The starting design is a nanobody against a Microbulbifer phage tail assembly chaperone family protein (TAC), possibly a single domain of it.

Target: MELTIESLQQQGAFSGPPVERAITWKQGEQELTATVYVRRLSYHSAVSDVAALRGEGDVIAGRIAACIVDVEGKPVFTPKDITGEADPERGPLNANLTQALLLEIGAVNNLGKTPSSVS

Starting nanobody: QVQLVESGGGLVQSGDSLRLSCTASGRLSEYYLSGWYRQAPGKRRELVADIWFTGNTNYADSVKGRFTISRDNTKDTVYLQMNSLKPEDTAVYYCNAGHVLTWEEYWGKGTQVTVSS

Predicted complex (target, then binder):
Amino acid sequence: MELTIESLQQQGAFSGPPVERAITWKQGEQELTATVYVRRLSYHSAVSDVAALRGEGDVIAGRIAACIVDVEGKPVFTPKDITGEADPERGPLNANLTQALLLEIGAVNNLGKTPSSVS
Amino acid sequence: QVQLVESGGGLVQSGDSLRLSCTASGRLSEYYLSGWYRQAPGKRRELVADIWFTGNTNYADSVKGRFTISRDNTKDTVYLQMNSLKPEDTAVYYCNAGHVLTWEEYWGKGTQVTVSS
């Protein structure tokens, strides 16, 4: 194809809007469900990944913060919300929810082989 | 390049214990999932145990209560403690891990475990 904005858009080369997904996780003995909006990986998520690899943050928390947004496209988390550094009394995000969010990011972006999951 | 190096295999008798180690060449904290698979002669490779970056674990039914998986991010190492070994546990044991940025799976070269009756 000829490299143009129109041809690239038709081929899905742009990230597009966030994708609505349902996630489920165990919290104690309860199974909770939430609606999340997942951004496809793009230039901006790549910049965040590089910063984390340079030691400027947690790689996994950075990936989640970059990709999980609300219905208006605004980030739900900072990386420090996830690690618990934002509020020591509140602490880190629930481990099962964190795992579910990361798996959903992988699924939406069609990344590699998904390991064994709880879903 | 990422490398996973297994150690701790060998020949033991039924009822003995062994501890396998898998050391990552990079930072293990960048892996969302790591674990152990095994393959006996003439059989398909099967999951033995895995451990998520959260600490959540899964075990094959055949090893539950006998094997324990753990990880130590300060040593970049995943361990498999194998107790009450049986001849049926005889296999090549492979370390496996998935990196969060690439979502690529990486495999070690394997370590032989042989359990004599």
């Amino acid at each position: 194809m000829e490299l143009t904005i129109e041809s690239l858009q038709q081929q899905g080369a742009f990230s597009g809007p966030p994708v609505e997904r349902a996630i489920t996780w165990k919290q104690g003995e309860q199974e909770l469900t939430a609606t999340v909006y997942v951004r496809r990986l793009s230039y901006h998520s790549a910049v965040s990944d590089v910063a984390a690899l340079r030691g400027e943050g947690d790689v996994i928390a950075g990936r989640i913060a970059a990709c999980i947004v609300d219905v208006e496209g605004k980030p739900v988390f900072t990386p420090k919300d996830i690690t618990g550094e934002a509020d020591p009394e509140r602490g880190p995000l629930n481990a099962n929810l964190t795992q579910a969010l990361l798996l959903e990011i992988g699924a939406v972006n069609n990344l590699g082989k998904t390991p064994s999951s709880v879903s | 390049q990422v490398q996973l190096v297994e150690s701790g295999g060998g020949l033991v008798q039924s009822g003995d214990s062994l501890r396998l180690s898998c050391t990552a060449s990079g930072r293990l904290s960048e892996y969302y999932l790591s674990g152990w698979y095994r393959q006996a002669p003439g059989k398909r490779r099967e999951l033995v145990a895995d451990i998520w970056f959260t600490g959540n674990t899964n075990y094959a039914d055949s090893v539950k209560g006998r094997f324990t998986i753990s990880r130590d991010n300060t040593k970049d190492t995943v361990y498999l403690q194998m107790n009450s070994l049986k001849p049926e546990d005889t296999a090549v044991y492979y370390c496996n891990a998935g990196h969060v940025l690439t979502w690529e799976e990486y495999w070690g070269k394997g370590t032989q475990v042989t359990v004599s009756s």

Numbering runs sequentially along each chain, without an antibody scheme. The nanobody sits on a largely helical surface. In CDR2, Trp52, Phe53, Thr54 and Asn56 meet the target's helix around Gln99. In CDR3, Val100 and Leu101 lie by target Val59, while Trp103 covers target Leu102, Leu103, Gly106 and Leu111. The binder's Tyr32, Leu33 and Glu105 reach the target loop around Lys113 and Pro115.

Every structure and outcome here comes from computer prediction, with nothing measured at the bench.

## Mutant 1: position 31

Phenylalanine in place of Tyr31 leaves the prediction essentially unchanged. Neither CDR1 ring holds a steady contact, so the hydroxyl seems dispensable. Binder Tyr32 loses its hydrogen bond to the target's Lys113 backbone at no evident cost. The start remains the running best.

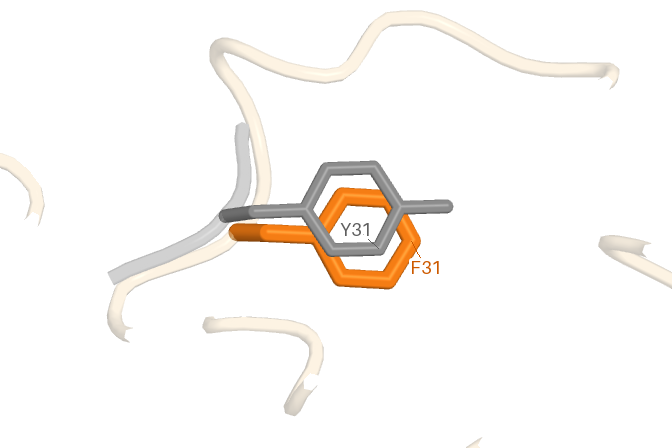
Phenylalanine in place of Tyr31, with the old side chain gray and the new one orange; target residues, blue in these close-ups, are too distant to appear here. Only one of the repeated predictions is pictured each time, with dashes for its possible hydrogen bonds; the discussion ignores those that don't recur across predictions.

## Mutant 2: positions 100 and 101

Glutamate in place of Val100, with methionine in place of Leu101, gives a predicted loss. Val100 rests against target Val59, Ile60 and Leu102, and Leu101 against target Asp49, Leu53 and Val59. The mutant cannot be placed reliably. Burying a charge among greasy side chains is a plausible cause, though methionine may contribute.

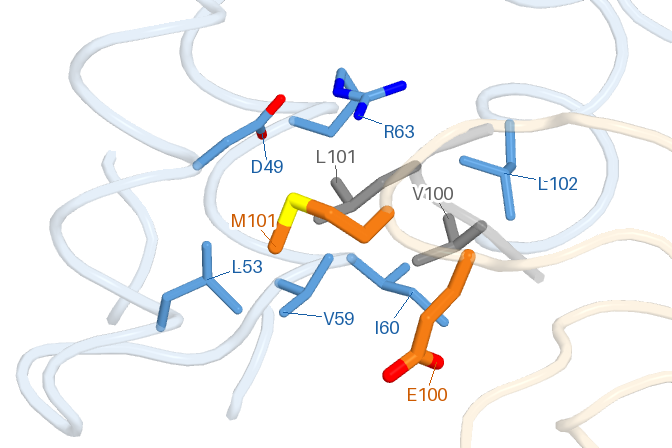
Glutamate in place of Val100 and methionine in place of Leu101, near target Leu53, Val59, Ile60 and Leu102.

## Mutant 3: positions 53 and 101

Methionine in place of Phe53 and histidine in place of Leu101 bring a large predicted loss. The Phe53 ring normally fits against target Ile60, Thr98, Gln99 and Leu102. Trading it for a flexible chain while making position 101 more polar may weaken two hydrophobic contacts at once, and no dependable binding mode emerges.

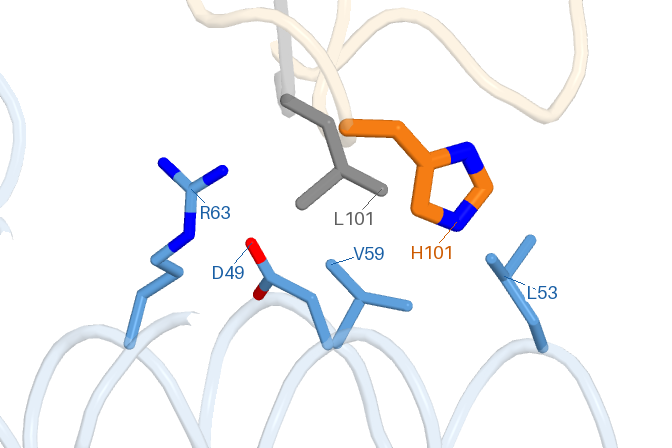
Histidine in place of Leu101, beside target Asp49, Leu53, Val59 and Arg63.

## Mutant 4: positions 29 and 56

A predicted loss follows from aspartate in place of Ser29 and methionine in place of Asn56. Ser29 only grazes target Ile60, but Asn56 hydrogen bonds to target Asn96 and Gln99. Methionine cannot replace those amide bonds, which may explain the uncertain docking, although the new charge is not tested separately.

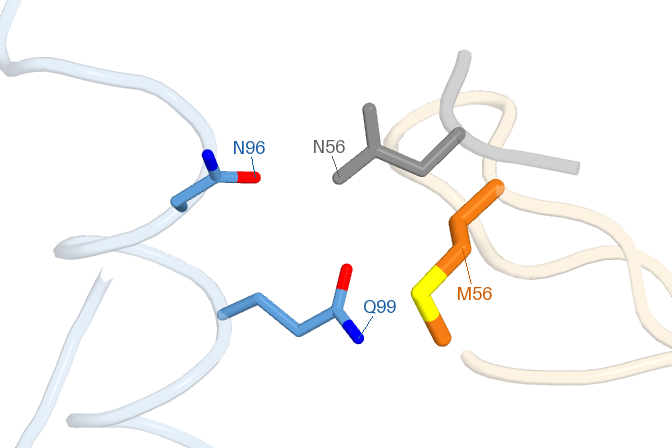
Methionine in place of Asn56, beside target Asn96 and Gln99.

## Mutant 5: positions 53 and 100

With leucine in place of Phe53 and asparagine in place of Val100, the predicted loss is large. Both original residues touch target Ile60 and Leu102. A smaller side chain and a polar amide probably cover that patch poorly, and the mutant's position is unresolved.

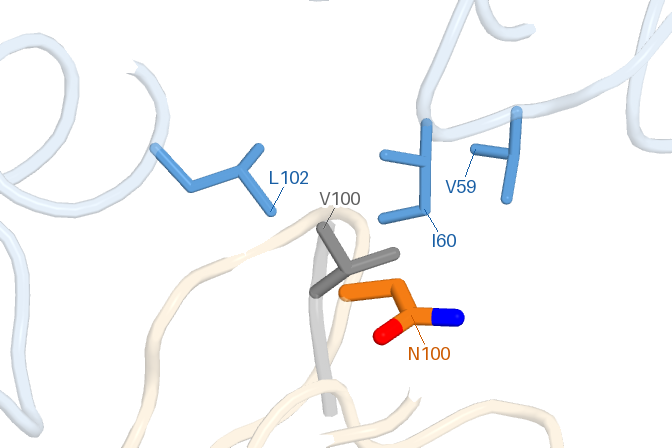
Asparagine in place of Val100, near target Val59, Ile60 and Leu102.

## Mutant 6: positions 54 and 101

Tryptophan in place of Thr54 plus lysine in place of Leu101 produces a large predicted loss. Thr54 touches target Ala95 and hydrogen bonds to target Gln99, where an indole may be too bulky. Lysine could in principle pair with target Asp49, but it also brings charge to target Leu53 and Val59. No convincing complex forms.

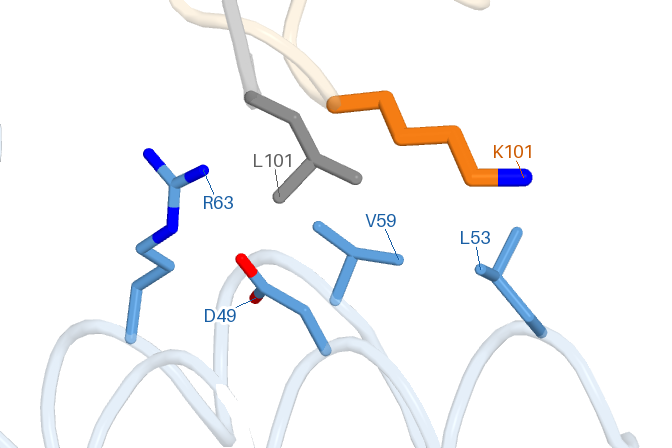
Lysine in place of Leu101, near target Asp49, Leu53, Val59 and Arg63.

## Mutant 7: positions 33 and 54

Tryptophan in place of Leu33 and serine in place of Thr54 come out as a predicted loss. Tryptophan might crowd target Pro115, which Leu33 touches, while serine keeps a hydroxyl but gives up a methyl near target Ala95. With the docking uncertain, either could be responsible.

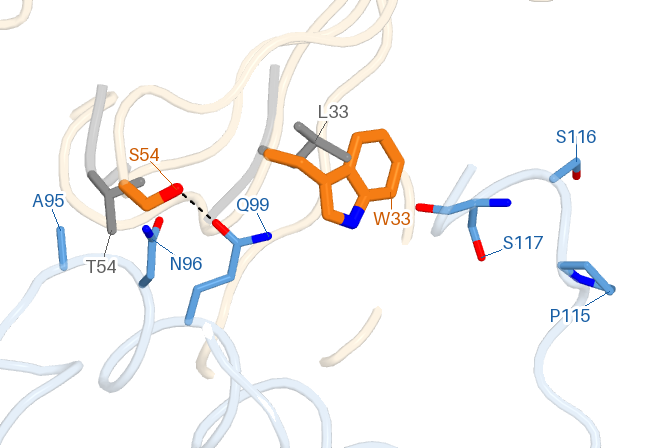
Tryptophan in place of Leu33 and serine in place of Thr54, near target Pro115, Ala95 and Gln99.

## Mutant 8: positions 31 and 105

Phenylalanine in place of Tyr31, now with tryptophan in place of Glu105, yields a predicted gain. Glu105 simply leans on target Lys113, whereas Trp105 hydrogen bonds to that residue's backbone and lies against target Thr114 and Pro115. Phe31 just brushes target Ile60 and is neutral alone, so the broad indole is the likely source.

Elsewhere, the binder's Thr54 and Asn56 add packing against target Gln99, Leu101 gains a backbone hydrogen bond to target Arg63, and Tyr32 loses its bond to target Lys113. Both substitutions enter the running best.

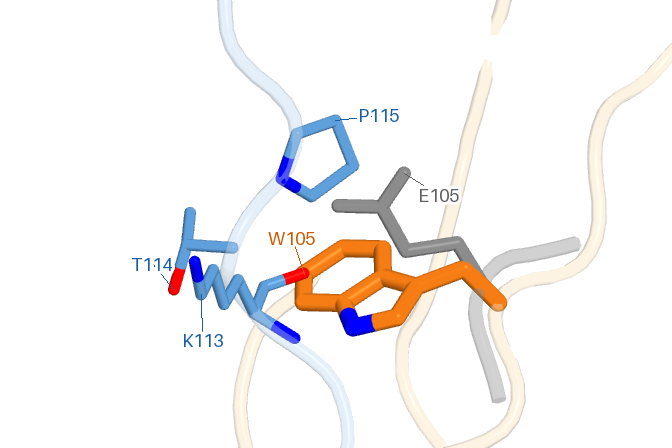
Tryptophan in place of Glu105, against target Lys113, Thr114 and Pro115.

## Mutant 9: positions 53 and 101

Tyrosine in place of Phe53 together with glutamate in place of Leu101 causes a large predicted loss. Tyrosine adds a hydroxyl to a ring that sits by target Ile60 and Leu102. Glutamate puts an acid beside target Asp49 and its hydrophobic neighbors. Either could explain the lack of a reliable placement.

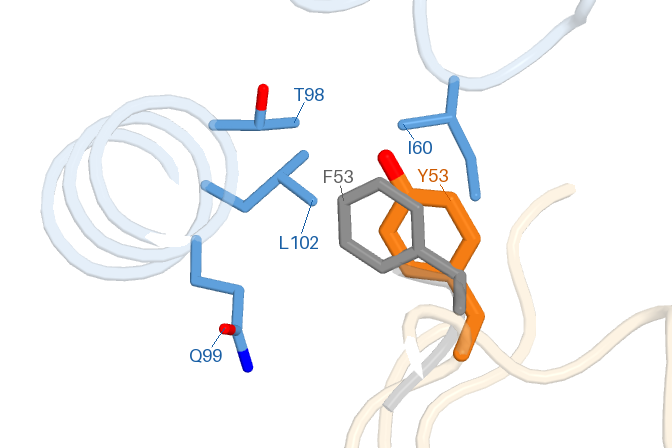
Tyrosine in place of Phe53, among target Ile60, Thr98, Gln99 and Leu102.

## Mutant 10: positions 33 and 52

The predicted loss is large for glutamine in place of Leu33 and isoleucine in place of Trp52. In the running best, Leu33 touches target Thr114, and Trp52 spans target Gln99 and Leu103. Both substitutions remove nonpolar surface, which may be why the mutant finds no clear seat.

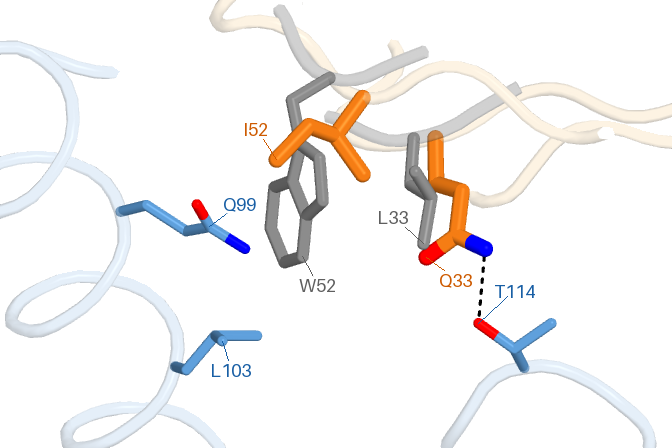
Glutamine in place of Leu33 and isoleucine in place of Trp52, near target Gln99, Leu103 and Thr114.

## Mutant 11: positions 29 and 32

Glycine in place of Ser29, alongside aspartate in place of Tyr32, results in a large predicted loss. The docking becomes unreliable. Ser29 makes little contact, so the likelier cause is replacing the ring on target Leu102 with a short acid, though glycine could also loosen CDR1.

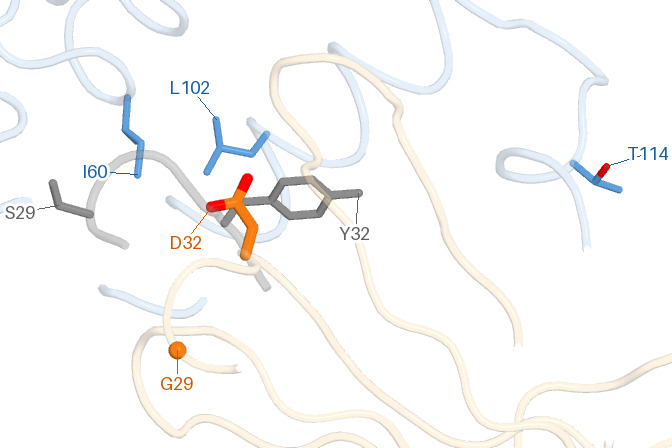
Glycine in place of Ser29 and aspartate in place of Tyr32, near target Ile60, Leu102 and Thr114.

## Mutant 12: position 53

Leucine in place of Phe53, on its own, is a large predicted loss. This single substitution is enough to leave the complex unresolved. Leucine is still hydrophobic, so the site formed by target Ile60, Thr98 and Leu102 appears to need the size or flat shape of the phenyl ring.

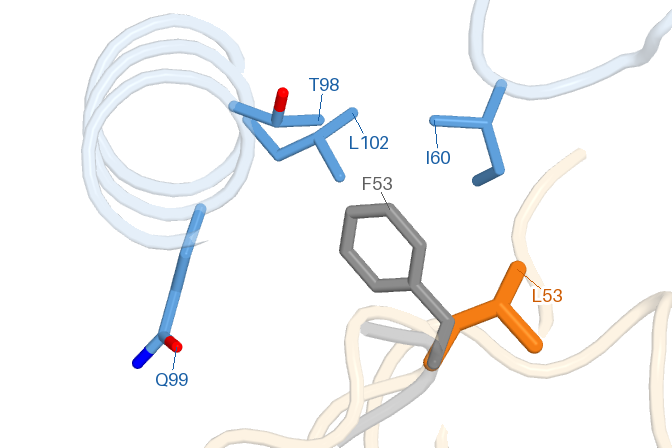
Leucine in place of Phe53, among target Ile60, Thr98, Gln99 and Leu102.

## Mutant 13: position 32

Tryptophan in place of Tyr32 gives a predicted gain. Tyrosine reaches only target Leu102, while the larger ring also meets target Leu103 and Thr114, probably burying more of the hydrophobic helix face. Binder Glu30 also picks up contact with target Leu53. Trp32 is carried forward.

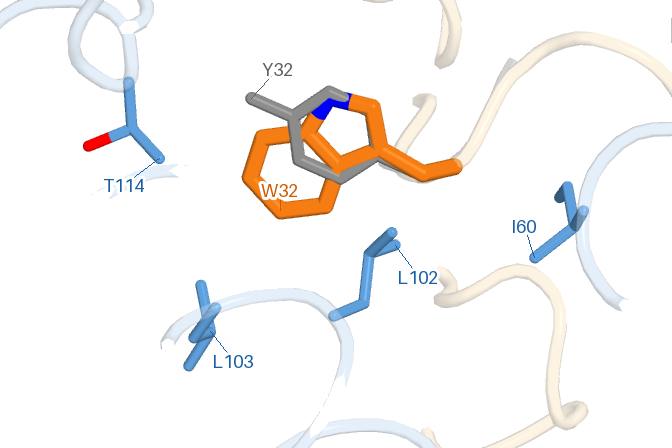
Tryptophan in place of Tyr32, with target Ile60, Leu102, Leu103 and Thr114.

## Mutant 14: position 30

Leucine in place of Glu30 makes no real predicted difference. Both touch target Leu53 and Val59, suggesting that glutamate's carbon stem already does what is needed. Binder Trp105 adds packing on target Lys113 without clear benefit, and Glu30 stays.

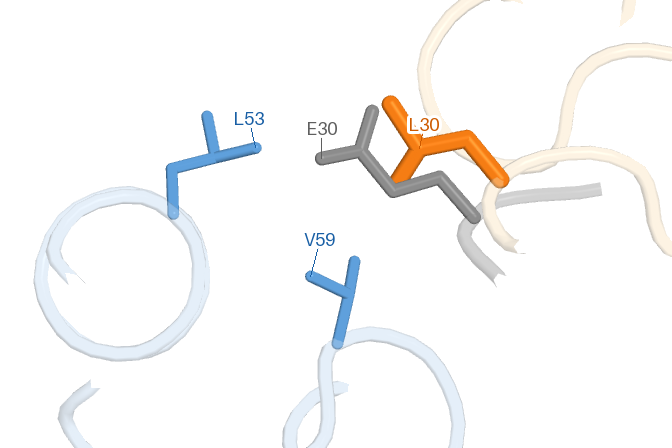
Leucine in place of Glu30, beside target Leu53 and Val59.

## Mutant 15: position 30

The prediction holds level with valine in place of Glu30. The shorter side chain keeps target Val59 but no longer reaches target Leu53, so that contact seems to count for little. The running best is unchanged.

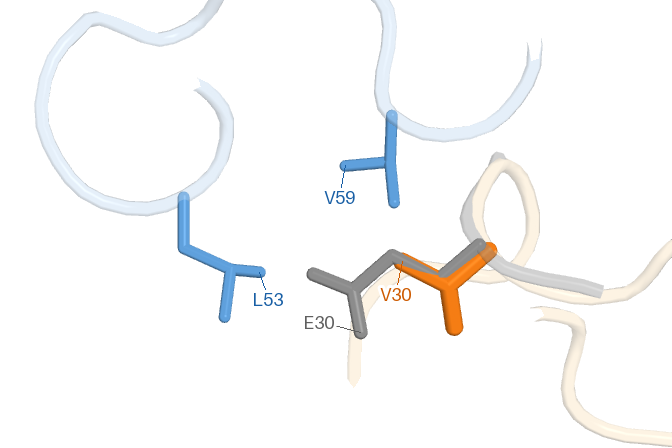
Valine in place of Glu30, near target Leu53 and Val59.

## Mutant 16: positions 98 and 99

Arginine in place of Gly98 with aspartate in place of His99 brings neither a predicted gain nor a loss. Neither original residue has a steady contact. Arg98 skims target Gly112, and Asp99 makes no lasting contact. The nanobody shifts, taking its Trp32 off target Thr114 and its Trp105 off target Thr114 and Pro115. The pair is not kept.

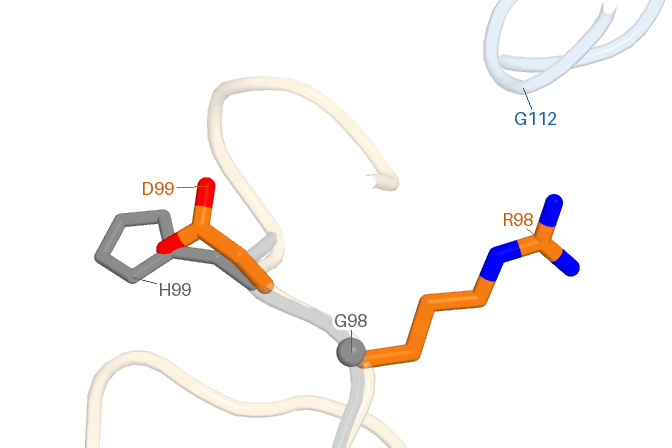
Arginine in place of Gly98 and aspartate in place of His99, near target Gly112.

## Mutant 17: positions 98 and 101

Arginine in place of Gly98 and phenylalanine in place of Leu101 deliver a predicted gain. Phe101 keeps leucine's contacts with target Asp49, Leu53 and Val59 and the backbone hydrogen bond to target Arg63. Arg98 only lightly meets target Gly112 and Thr114. Binder Val100 trades packing on target Leu102 for target Arg63, and Trp32 leaves target Thr114.

The ring may fill its site better, but neither substitution is tested alone. Both join the running best.

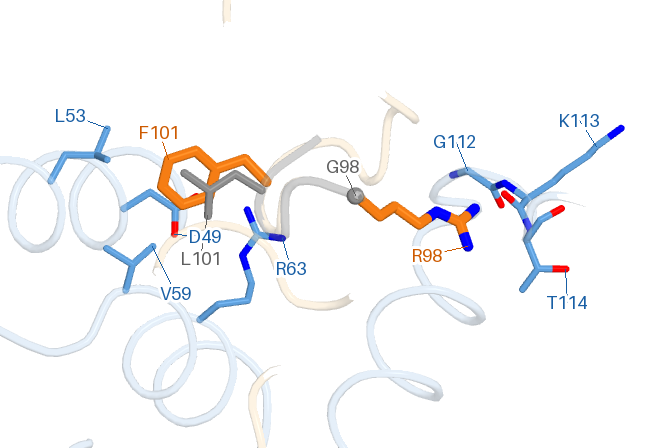
Phenylalanine in place of Leu101 and arginine in place of Gly98, near target Leu53, Val59, Arg63 and Gly112.

## Mutant 18: positions 30 and 98

Valine in place of Glu30 and glutamine in place of Arg98 lead to a large predicted loss. Val30 holds neither target Leu53 nor Val59, and Gln98 merely skims target Gly112. Binder Val100 loses both its packing and its backbone bond to target Arg63, and Thr54 stops packing on target Gln99.

Valine was harmless earlier, so the cause may be glutamine or the combination. The slight contacts at position 98 do not explain a drop this big.

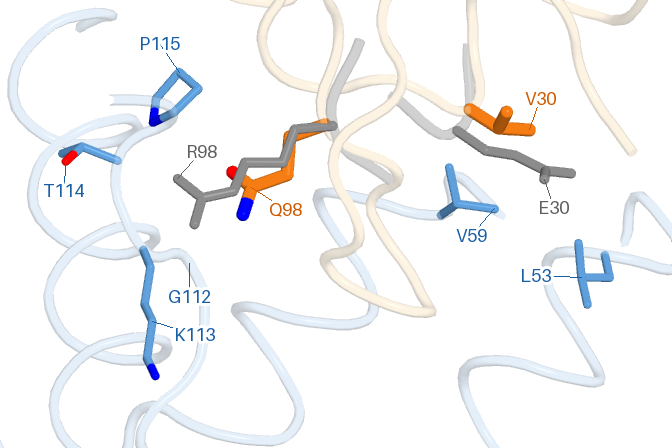
Valine in place of Glu30 and glutamine in place of Arg98, near target Leu53, Val59, Gly112 and Thr114.

## The overall best

Mutant 17 is the best design, a large predicted gain over the start with a confidently modelled interface. It carries Phe31, Trp32, Arg98, Phe101 and Trp105.

Final nanobody: QVQLVESGGGLVQSGDSLRLSCTASGRLSEFWLSGWYRQAPGKRRELVADIWFTGNTNYADSVKGRFTISRDNTKDTVYLQMNSLKPEDTAVYYCNARHVFTWEWYWGKGTQVTVSS

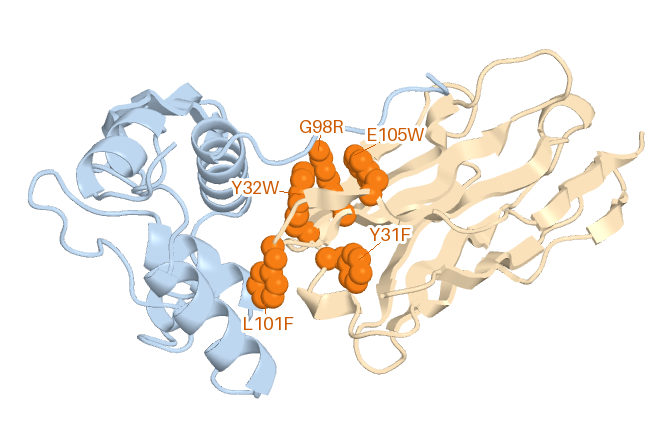
The final complex, with the target pale blue, the binder pale orange and the side chains that differ from the start as orange spheres.

## What this target wants

The predictions favor aromatic coverage of the target's hydrophobic helix faces. On the binder, that means Phe53 against target Ile60 and Leu102, with Trp32, Trp52 and Trp103 around target Leu102 and Leu103. They also favor nonpolar side chains at binder positions 100 and 101, valine and phenylalanine in the best design, with backbone hydrogen bonds to target Arg63. The small polar Thr54 and Asn56 supply hydrogen bonds to the target's Asn96 and Gln99 region.

Binder Trp105 accompanies a predicted gain, although it is not among the final design's main contacts. Positions 30 and 31 tolerate the single substitutions tried, while Arg98 is safer kept despite its light contact.

The clearest thing to avoid is leucine in place of Phe53. Charged or polar side chains at binder positions 32, 100 and 101, and replacements for Leu33, Trp52, Thr54 or Asn56, also go with predicted losses, though that evidence comes only from paired substitutions.